A tyrosine on a helix near the N-terminus marks the binding site on MhqR, an HTH-type transcriptional regulator from Eubacteriales. In the starting complex, the third light-chain loop of an antibody Fv gathers around its ring, while the other light-chain loops reach across a long target loop and further helices. Every structure here is a computed model, and every binding outcome is a prediction drawn from such models rather than a measurement.

Target sequence: MSRRLLIENYITLLPMLYRTFFRDFPNCGVTRLQMKLLYYLKVEGGKPMNYYAKKIMVSKPNMSVLAEKMINEGFVKKESLERDRRVSTLKLTEKGEDFLSEEMNKFTNHLLDKLSIFTDEEVERLNEMIEEIKGMFSRVVDNN

Starting design: VH: QITLKESGPTLVKPTQTLTLTCTVSGFSLTSYDVHWIRQPPGKALEWLGVIFVIAFKIYNAAFMSRLTITKDNSKNQVVLTMNNMDPVDTATYYCARLPDGSDDSAYWGQGTLVTVSS VL: DIQMTQSPSSLSASVGDRVTITCKASQDFMADYAWYQQKPGKAPKLLIYDLILRATGVPDRFSGSGYGTDFTFTISSLQPEDIATYFCQQQFMFEVTFGQGTKLEIK

Structure prediction before any mutation:
């Protein structure tokens, strides 16, 4: 009984957190796959187009469509080397870098705004409860 | 070959509980989420909810008070339970694997029409 | 709650015409966008995913475009077999929302 109730409470908590913190998130103007491409360009920029097609698991024709969209939005640029013009590589523009930075700031500010409904004492209490939960569940991780 | 197939009763009386089973083949429930969607006759598709790989669930708020989705990975089954059925719940019920960033395809079951009437 | 506003609700066009259907989402943050074709008595068939990408085997007369919360589905040259109802879909975070549908008929 108590173990089943614990499982039900755990499962219902995550949707509540989603609705509380993430549902009203500010619009960003790119799709999930587009953002995934921009992320890989941030961390591994300057690779051939086919490299990214494999990373995000899209066909070569669809990768070309996706890349052209991001180039037209000004987030991505295509470069070829003078000494090897057969190779087209993709890289973030300054606008693309700034877009990613701004989206991170919007995410952080959104979360801080949602937490503003709590007093400092309530935030401290939430932290204590979360640390207790993490401590109890670390035994599950360690035993696996 | 990837398939999903809905099975269960086609006629349910008002106030009864509907239970539908989605049997999947060609992929593992440990690798893909499964959605339930319904379509009242002649009307739009309504998303009911999803069960994730890790058995986590998100339900449409309009249905969450009477909706339960569960799964059994070893049986390749996802089960929809909807309590307190009403004639307005008459619809074709689908289970589906919807596209994510790693897949350029969607897979829907054929659907099963569930009629709610006395 | 997320709302998807699809227009028009019905559309009549001739073979060879360019057909355009629009959707507007009330909210967007790294959402996935799709367009489906549904023929009577059949499950929906995916045509476009991630706003602009064609699903496998979909003819190139079908395309998607858009920016932010406004997106458009286009059939560049309508064919007789394209008679169907068309739906937009958003997957935002963990939730899925469908548009109301557009019934396409040949006049």
């Amino acid at each position: 009984m108590s173990r089943r109730l614990l499982i039900e409470n755990y499962i219902t908590l995550l949707p509540m957190l989603y609705r509380t913190f993430f549902r009203d998130f500010p619009n960003c103007g790119v799709t999930r796959l587009q953002m995934k491409l921009l992320y890989y360009l941030k961390v591994e920029g300057g690779k051939p187009m086919n490299y990214y097609a494999k990373k995000i698991m899209v066909s070569k024709p669809n990768m070309s469509v996706l890349a052209e969209k991001m180039i037209n939005e000004g987030f991505v640029k295509k470069e070829s080397l003078e000494r090897d013009r057969r190779v087209s590589t993709l890289k973030l523009t300054e606008k693309g870098e700034d877009f990613l930075s701004e989206e991170m700031n919007k995410f952080t500010n959104h979360l801080l705004d949602k937490l503003s409904i709590f007093t400092d004492e309530e935030v401290e209490r939430l932290n204590e409860m979360i640390e207790e939960i993490k401590g109890m569940f670390s035994r599950v991780v360690d035993n696996n | 070959q990837i398939t999903l197939k809905e099975s269960g009763p086609t006629l349910v009386k008002p106030t009864q509980t509907l239970t539908l089973t989605c049997t999947v083949s060609g992929f593992s429930l440990t690798s893909y989420d499964v959605h339930w969607i319904r379509q009242p006759p002649g009307k739009a598709l309504e998303w009911l909810g999803v069960i994730f790989v890790i058995a986590f669930k998100i339900y449409n708020a309009a249905f969450m008070s009477r909706l339960t989705i569960t799964k059994d990975n070893s049986k390749n089954q996802v089960v929809l339970t909807m309590n307190n059925m009403d004639p307005v719940d008459t619809a074709t019920y689908y289970c589906a694997r919807l596209p994510d960033g790693s897949d350029d395809s969607a897979y829907w079951g054929q659907g099963t029409l569930v009629t709610v009437s006395s | 709650d997320i709302q998807m506003t699809q227009s028009p609700s019905s559309l009549s066009a001739s073979v060879g015409d360019r057909v355009t259907i629009t959707c507007k989402a009330s909210q967007d943050f790294m959402a996935d966008y799709a367009w489906y074709q549904q023929k009577p008595g059949k499950a929906p068939k995916l045509l476009i995913y991630d706003l602009i990408l064609r699903a496998t085997g979909v003819p190139d007369r079908f395309s998607g475009s858009g920016y932010g919360t406004d997106f458009t589905f286009t059939i560049s040259s309508l064919q007789p077999e394209d008679i169907a109802t068309y739906f937009c879909q958003q997957q935002f975070m963990f939730e899925v929302t469908f548009g109301q549908g557009t019934k396409l008929e040949i006049k």

Numbering is sequential along each chain and follows no antibody scheme. Binder residues are marked heavy-chain or light-chain.

## Design 1: light-chain D50S and I52K

Together, light-chain D50S and I52K are expected to weaken the complex greatly. In the starting CDR-L2, D50 hydrogen-bonds to target T31 and lies against target L33, while I52 rests on target V65 and K69. The variant has no reliable modelled placement. Lysine may be repelled by target K69, and serine may be too short to replace the aspartate, but the effects cannot be separated. Neither mutation is kept.

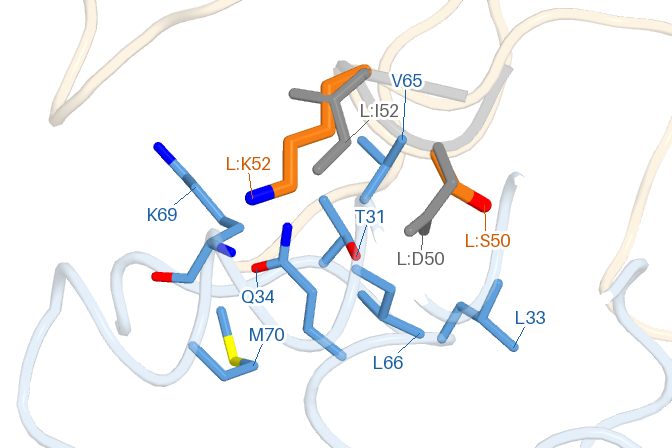
Light-chain D50S and I52K, laid onto the starting pose near target T31, L33, V65 and K69, with old side chains gray, new ones orange and target residues blue. Throughout, dashed lines are the polar contacts of just the one model drawn; the text goes by what most predictions agree on, which may be fewer bonds.

## Design 2: light-chain F94M

Light-chain F94M seems binding-neutral in the prediction. In CDR-L3, methionine lies against target Y18 as phenylalanine does, suggesting that a sizeable nonpolar side chain serves here even without a ring. Light-chain Y67 also picks up a contact with target G29. The starting design remains the best so far.

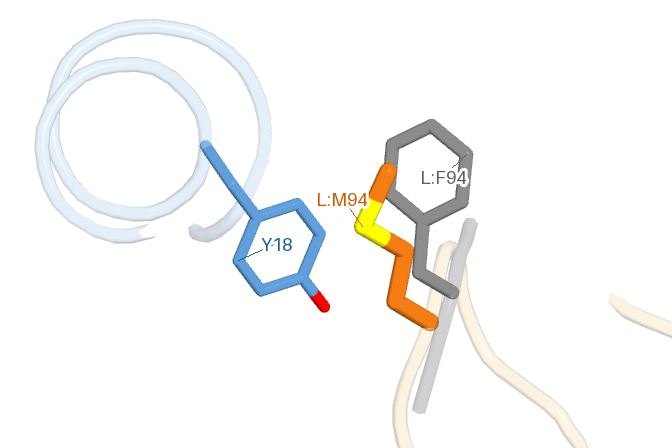
Light-chain F94M beside target Y18.

## Design 3: light-chain L53F

The light-chain L53F variant's predicted affinity increases. Leucine in this CDR-L2 position touches target N62 and V65, whereas phenylalanine also reaches L33, V58 and L66. Fuller coverage of this hydrophobic patch probably outweighs the hydrogen bonds lost between light-chain D50 and target T31, and between the light-chain R54 backbone and target N62. L53F is carried forward.

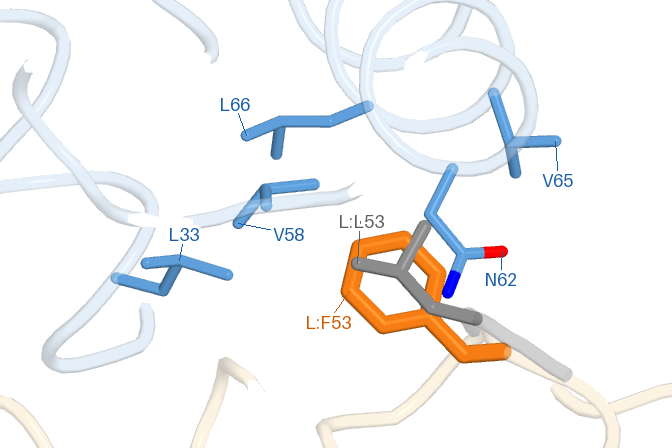
Light-chain L53F among target L33, V58, N62, V65 and L66.

## Design 4: light-chain A31H and E95V

Once light-chain A31H and E95V are introduced, the predicted interaction weakens sharply. Beforehand, A31 in CDR-L1 shares a backbone hydrogen bond with target R32, and E95 in CDR-L3 touches target Y18 and forms a salt bridge with target R23. No dependable complex emerges afterwards. Valine cannot supply the charge, and histidine may crowd its loop, so either could be responsible. Both are dropped.

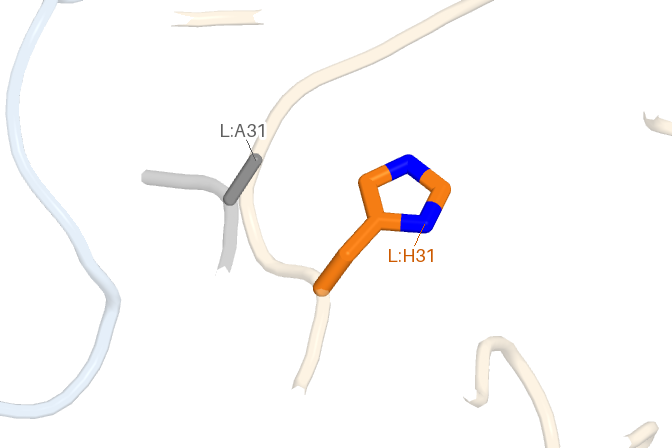
Light-chain A31H, with no target residue near enough to draw.

## Design 5: light-chain F92L

Adding light-chain F92L to the best design so far improves its modelled grip. Phenylalanine in this CDR-L3 position leans on target R23, and its backbone hydrogen-bonds to target Y18. Leucine only grazes Y18, and light-chain L51 loses touch with target K69, so the contacts do not explain the gain. F92L is carried forward with L53F.

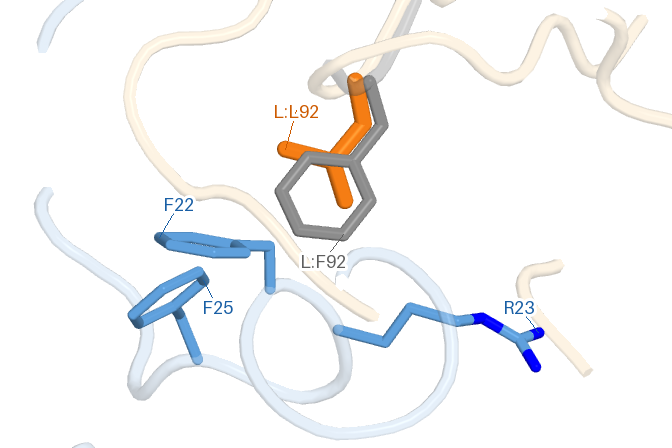
Light-chain F92L near target F22, R23 and F25.

## Design 6: light-chain Y49L

Light-chain Y49L is expected to leave the complex about as stable as before. The framework tyrosine hydrogen-bonds to target N62, while leucine makes no lasting contact. Heavy-chain D104 takes up a hydrogen bond to N62, which may compensate for the missing hydroxyl. The tyrosine is retained.

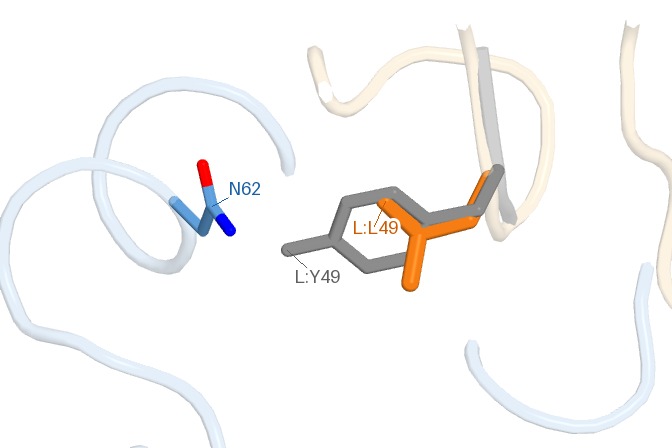
Light-chain Y49L beside target N62.

## Design 7: light-chain M30L and A31S

Light-chain M30L with A31S seems to make little difference to predicted binding. In CDR-L1, leucine preserves methionine's packing against target R32 and M35, though not its backbone hydrogen bonds to target V30 and R32. Serine keeps alanine's backbone bond to R32. Similar size probably makes both replacements tolerable, but neither is adopted.

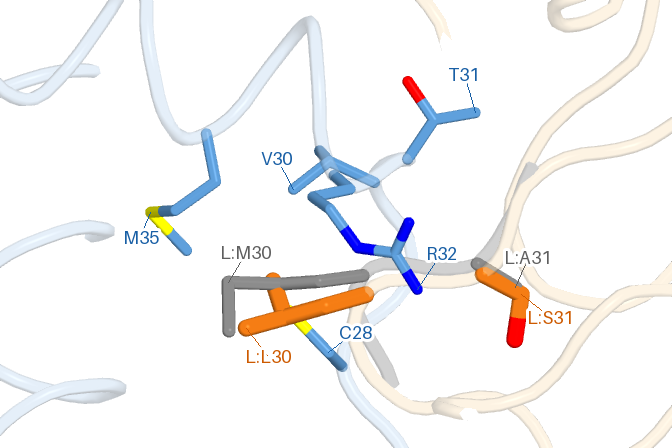
Light-chain M30L and A31S near target V30, R32 and M35.

## Design 8: heavy-chain K57L and light-chain I52Q

With heavy-chain K57L and light-chain I52Q, predicted affinity decreases steeply. Heavy-chain K57 in CDR-H2 only brushes target P15, whereas light-chain I52 sits against target V65, L66 and K69. The variant settles into no trustworthy arrangement. Polar glutamine on that largely nonpolar surface is the likelier cause, in keeping with design 1, although neither design isolates position 52. The pair is discarded.

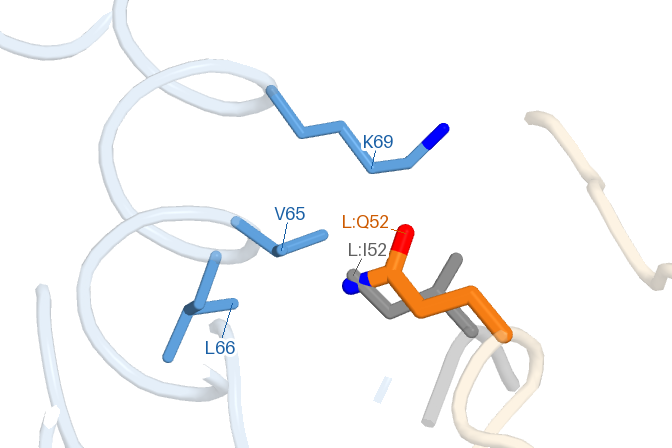
Light-chain I52Q beside target V65, L66 and K69.

## Design 9: light-chain A31W

Once light-chain A31W is introduced, the computed interaction becomes far weaker. Alanine bonds to target R32 through its backbone, and with tryptophan the binder can no longer be placed with confidence. Since serine is tolerated and the histidine-bearing design fares badly, a reasonable inference is that bulk here distorts the loop that presents this backbone. Alanine stays.

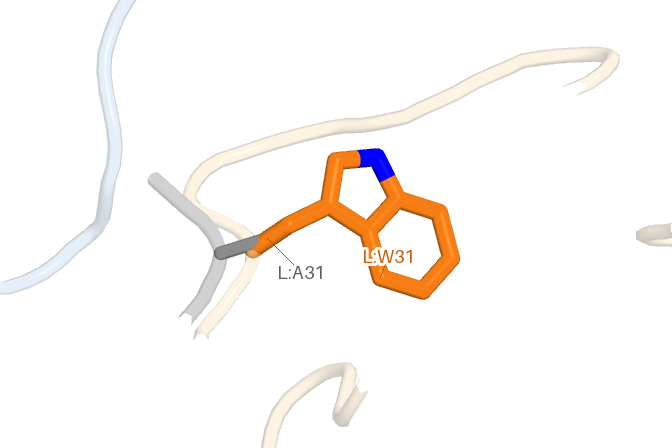
Light-chain A31W, with no target residue within drawing distance.

## Design 10: light-chain F94S

Placing light-chain F94S in the best design so far loosens its predicted grip. Phenylalanine rests against target Y18, which serine scarcely reaches. Read alongside the neutral methionine variant, this suggests that the position needs nonpolar bulk to cover the tyrosine. Phenylalanine is kept.

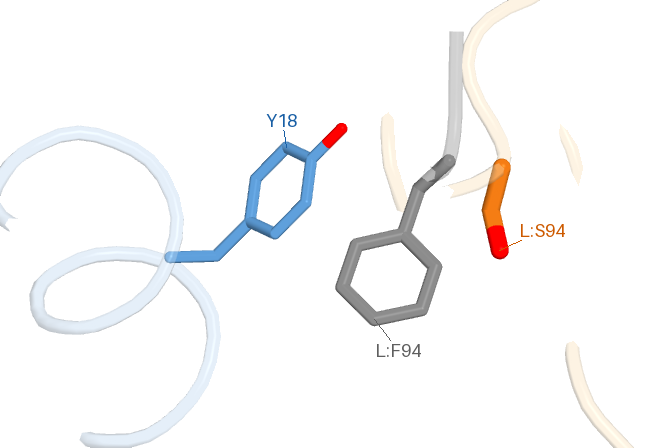
Light-chain F94S beside target Y18.

## Design 11: heavy-chain F56Y and light-chain L51H

Heavy-chain F56Y and light-chain L51H are together expected to weaken the complex. The CDR-H2 ring shifts from target L14 and P15 to T12 and P15. In CDR-L2, histidine keeps leucine's contact with target T31 and adds Q34 and K69, while CDR-L1 contacts rearrange. Both mutations put polar groups where nonpolar side chains were packed, a possible cost that cannot be assigned to either alone. Neither is retained.

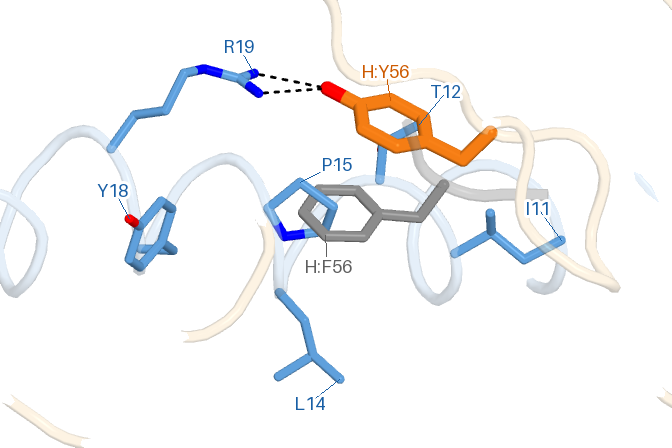
Heavy-chain F56Y near target I11, T12, L14 and P15.

## Design 12: light-chain F29Y and L51R

Light-chain F29Y with L51R seems to hurt predicted binding severely. F29 in CDR-L1 nestles among target F25, C28 and F107, and L51 touches target T31. The variant yields no credible geometry to compare. Burying a hydroxyl among nonpolar residues could be costly, as could bringing arginine near target K69. The best design so far is unchanged.

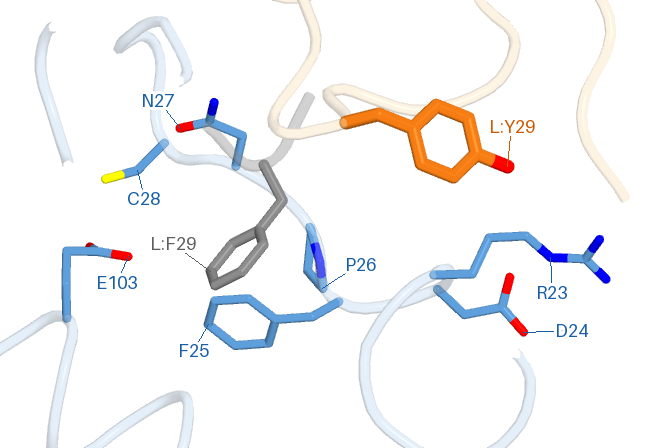
Light-chain F29Y near target F25, P26, N27 and C28.

## Design 13: light-chain F29I and I52P

The variant carrying light-chain F29I and I52P has much lower predicted affinity. It removes the ring lying against target F25, C28 and F107, along with the isoleucine covering target V65, L66 and K69, and its position on the target is uncertain. A branched side chain may fit the ring's space poorly, and proline may bend CDR-L2. Both mutations are set aside.

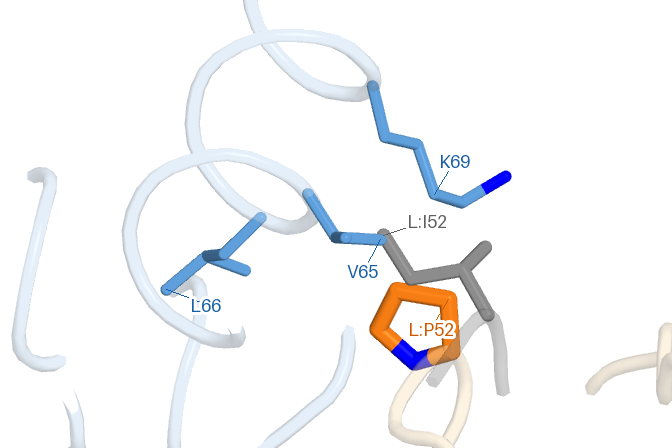
Light-chain I52P beside target V65, L66 and K69.

## Design 14: heavy-chain G101S and light-chain D32S

Once heavy-chain G101S and light-chain D32S are introduced, the predicted interaction strengthens. In CDR-H3, serine reaches target L33, where glycine has no stable contact. In CDR-L1, a salt bridge to target R32 gives way to a hydrogen bond from serine, and neighbouring contacts shift. Added packing or the smaller cost of stripping water from a neutral side chain may account for the gain, but neither mutation is tested alone. Both are carried forward.

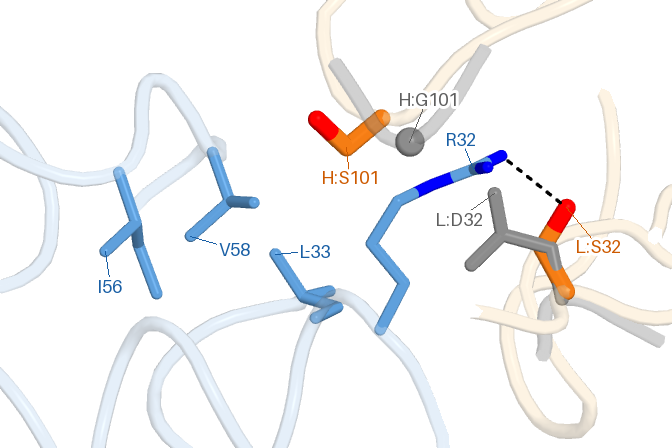
Heavy-chain G101S and light-chain D32S near target R32, L33, I56 and V58.

## Design 15: heavy-chain I58Y and Y59E

Grafting heavy-chain I58Y and Y59E onto the best design so far improves its computed grip. In CDR-H2, isoleucine touches only target P15, while tyrosine extends to target Y18 and R19 and hydrogen-bonds to the arginine. Heavy-chain position 59 loses its backbone hydrogen bond to R19, which the glutamate hardly touches. The contacts point toward the new tyrosine, although the pairing leaves the credit unresolved. Both mutations are kept.

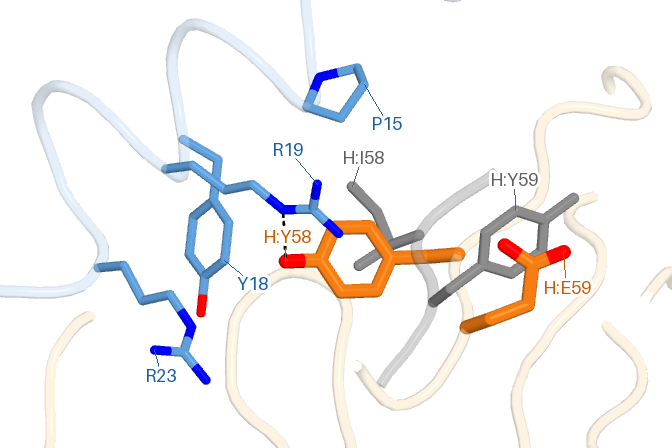
Heavy-chain I58Y and Y59E near target P15, Y18, R19 and R23.

## The resulting interface

Design 15 is the best overall, with far better predicted binding than the start. It carries light-chain D32S, L53F and F92L, and heavy-chain I58Y, Y59E and G101S.

Final design: VH: QITLKESGPTLVKPTQTLTLTCTVSGFSLTSYDVHWIRQPPGKALEWLGVIFVIAFKYENAAFMSRLTITKDNSKNQVVLTMNNMDPVDTATYYCARLPDSSDDSAYWGQGTLVTVSS VL: DIQMTQSPSSLSASVGDRVTITCKASQDFMASYAWYQQKPGKAPKLLIYDLIFRATGVPDRFSGSGYGTDFTFTISSLQPEDIATYFCQQQLMFEVTFGQGTKLEIK

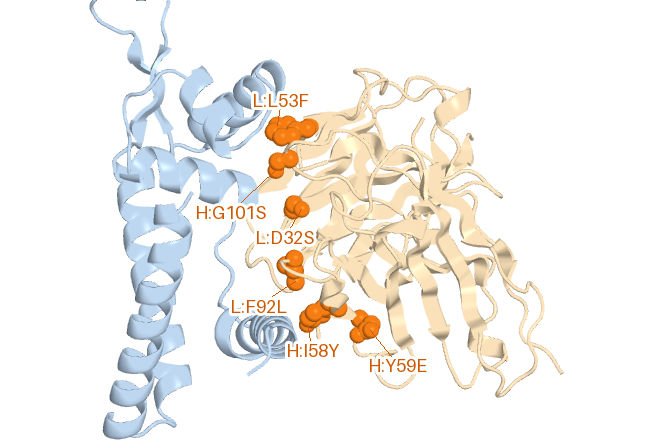
The whole final complex, with the target pale blue, the binder pale orange and side chains that differ from the start as orange spheres.

The predictions favor a binder that covers the nonpolar faces of the target's helices. Target L33, V65 and L66 suit phenylalanine at light-chain 53, with isoleucine beside it at 52. Target Y18 calls for phenylalanine or methionine at light-chain 94, while the neighbouring light-chain E95 pairs with target R23. Leucine is preferred to phenylalanine at light-chain 92. Along the same helix, the best model places heavy-chain F56 and Y58 against target P15, with Y58 favored in combination with heavy-chain E59.

Between the helices, the models favor CDR-L1 hydrogen-bonding along the target's backbone, with light-chain F29 against target F25 and a small residue at light-chain 31. Serines at light-chain 32 and heavy-chain 101 are favored as a pair.

The clearest things to avoid are a bulky side chain at light-chain 31 and a small polar one at light-chain 94. On the weaker evidence of paired mutations, the predictions also disfavor lysine, glutamine or proline at light-chain 52, and the replacements tried for light-chain F29, D50, L51 and E95 and heavy-chain F56.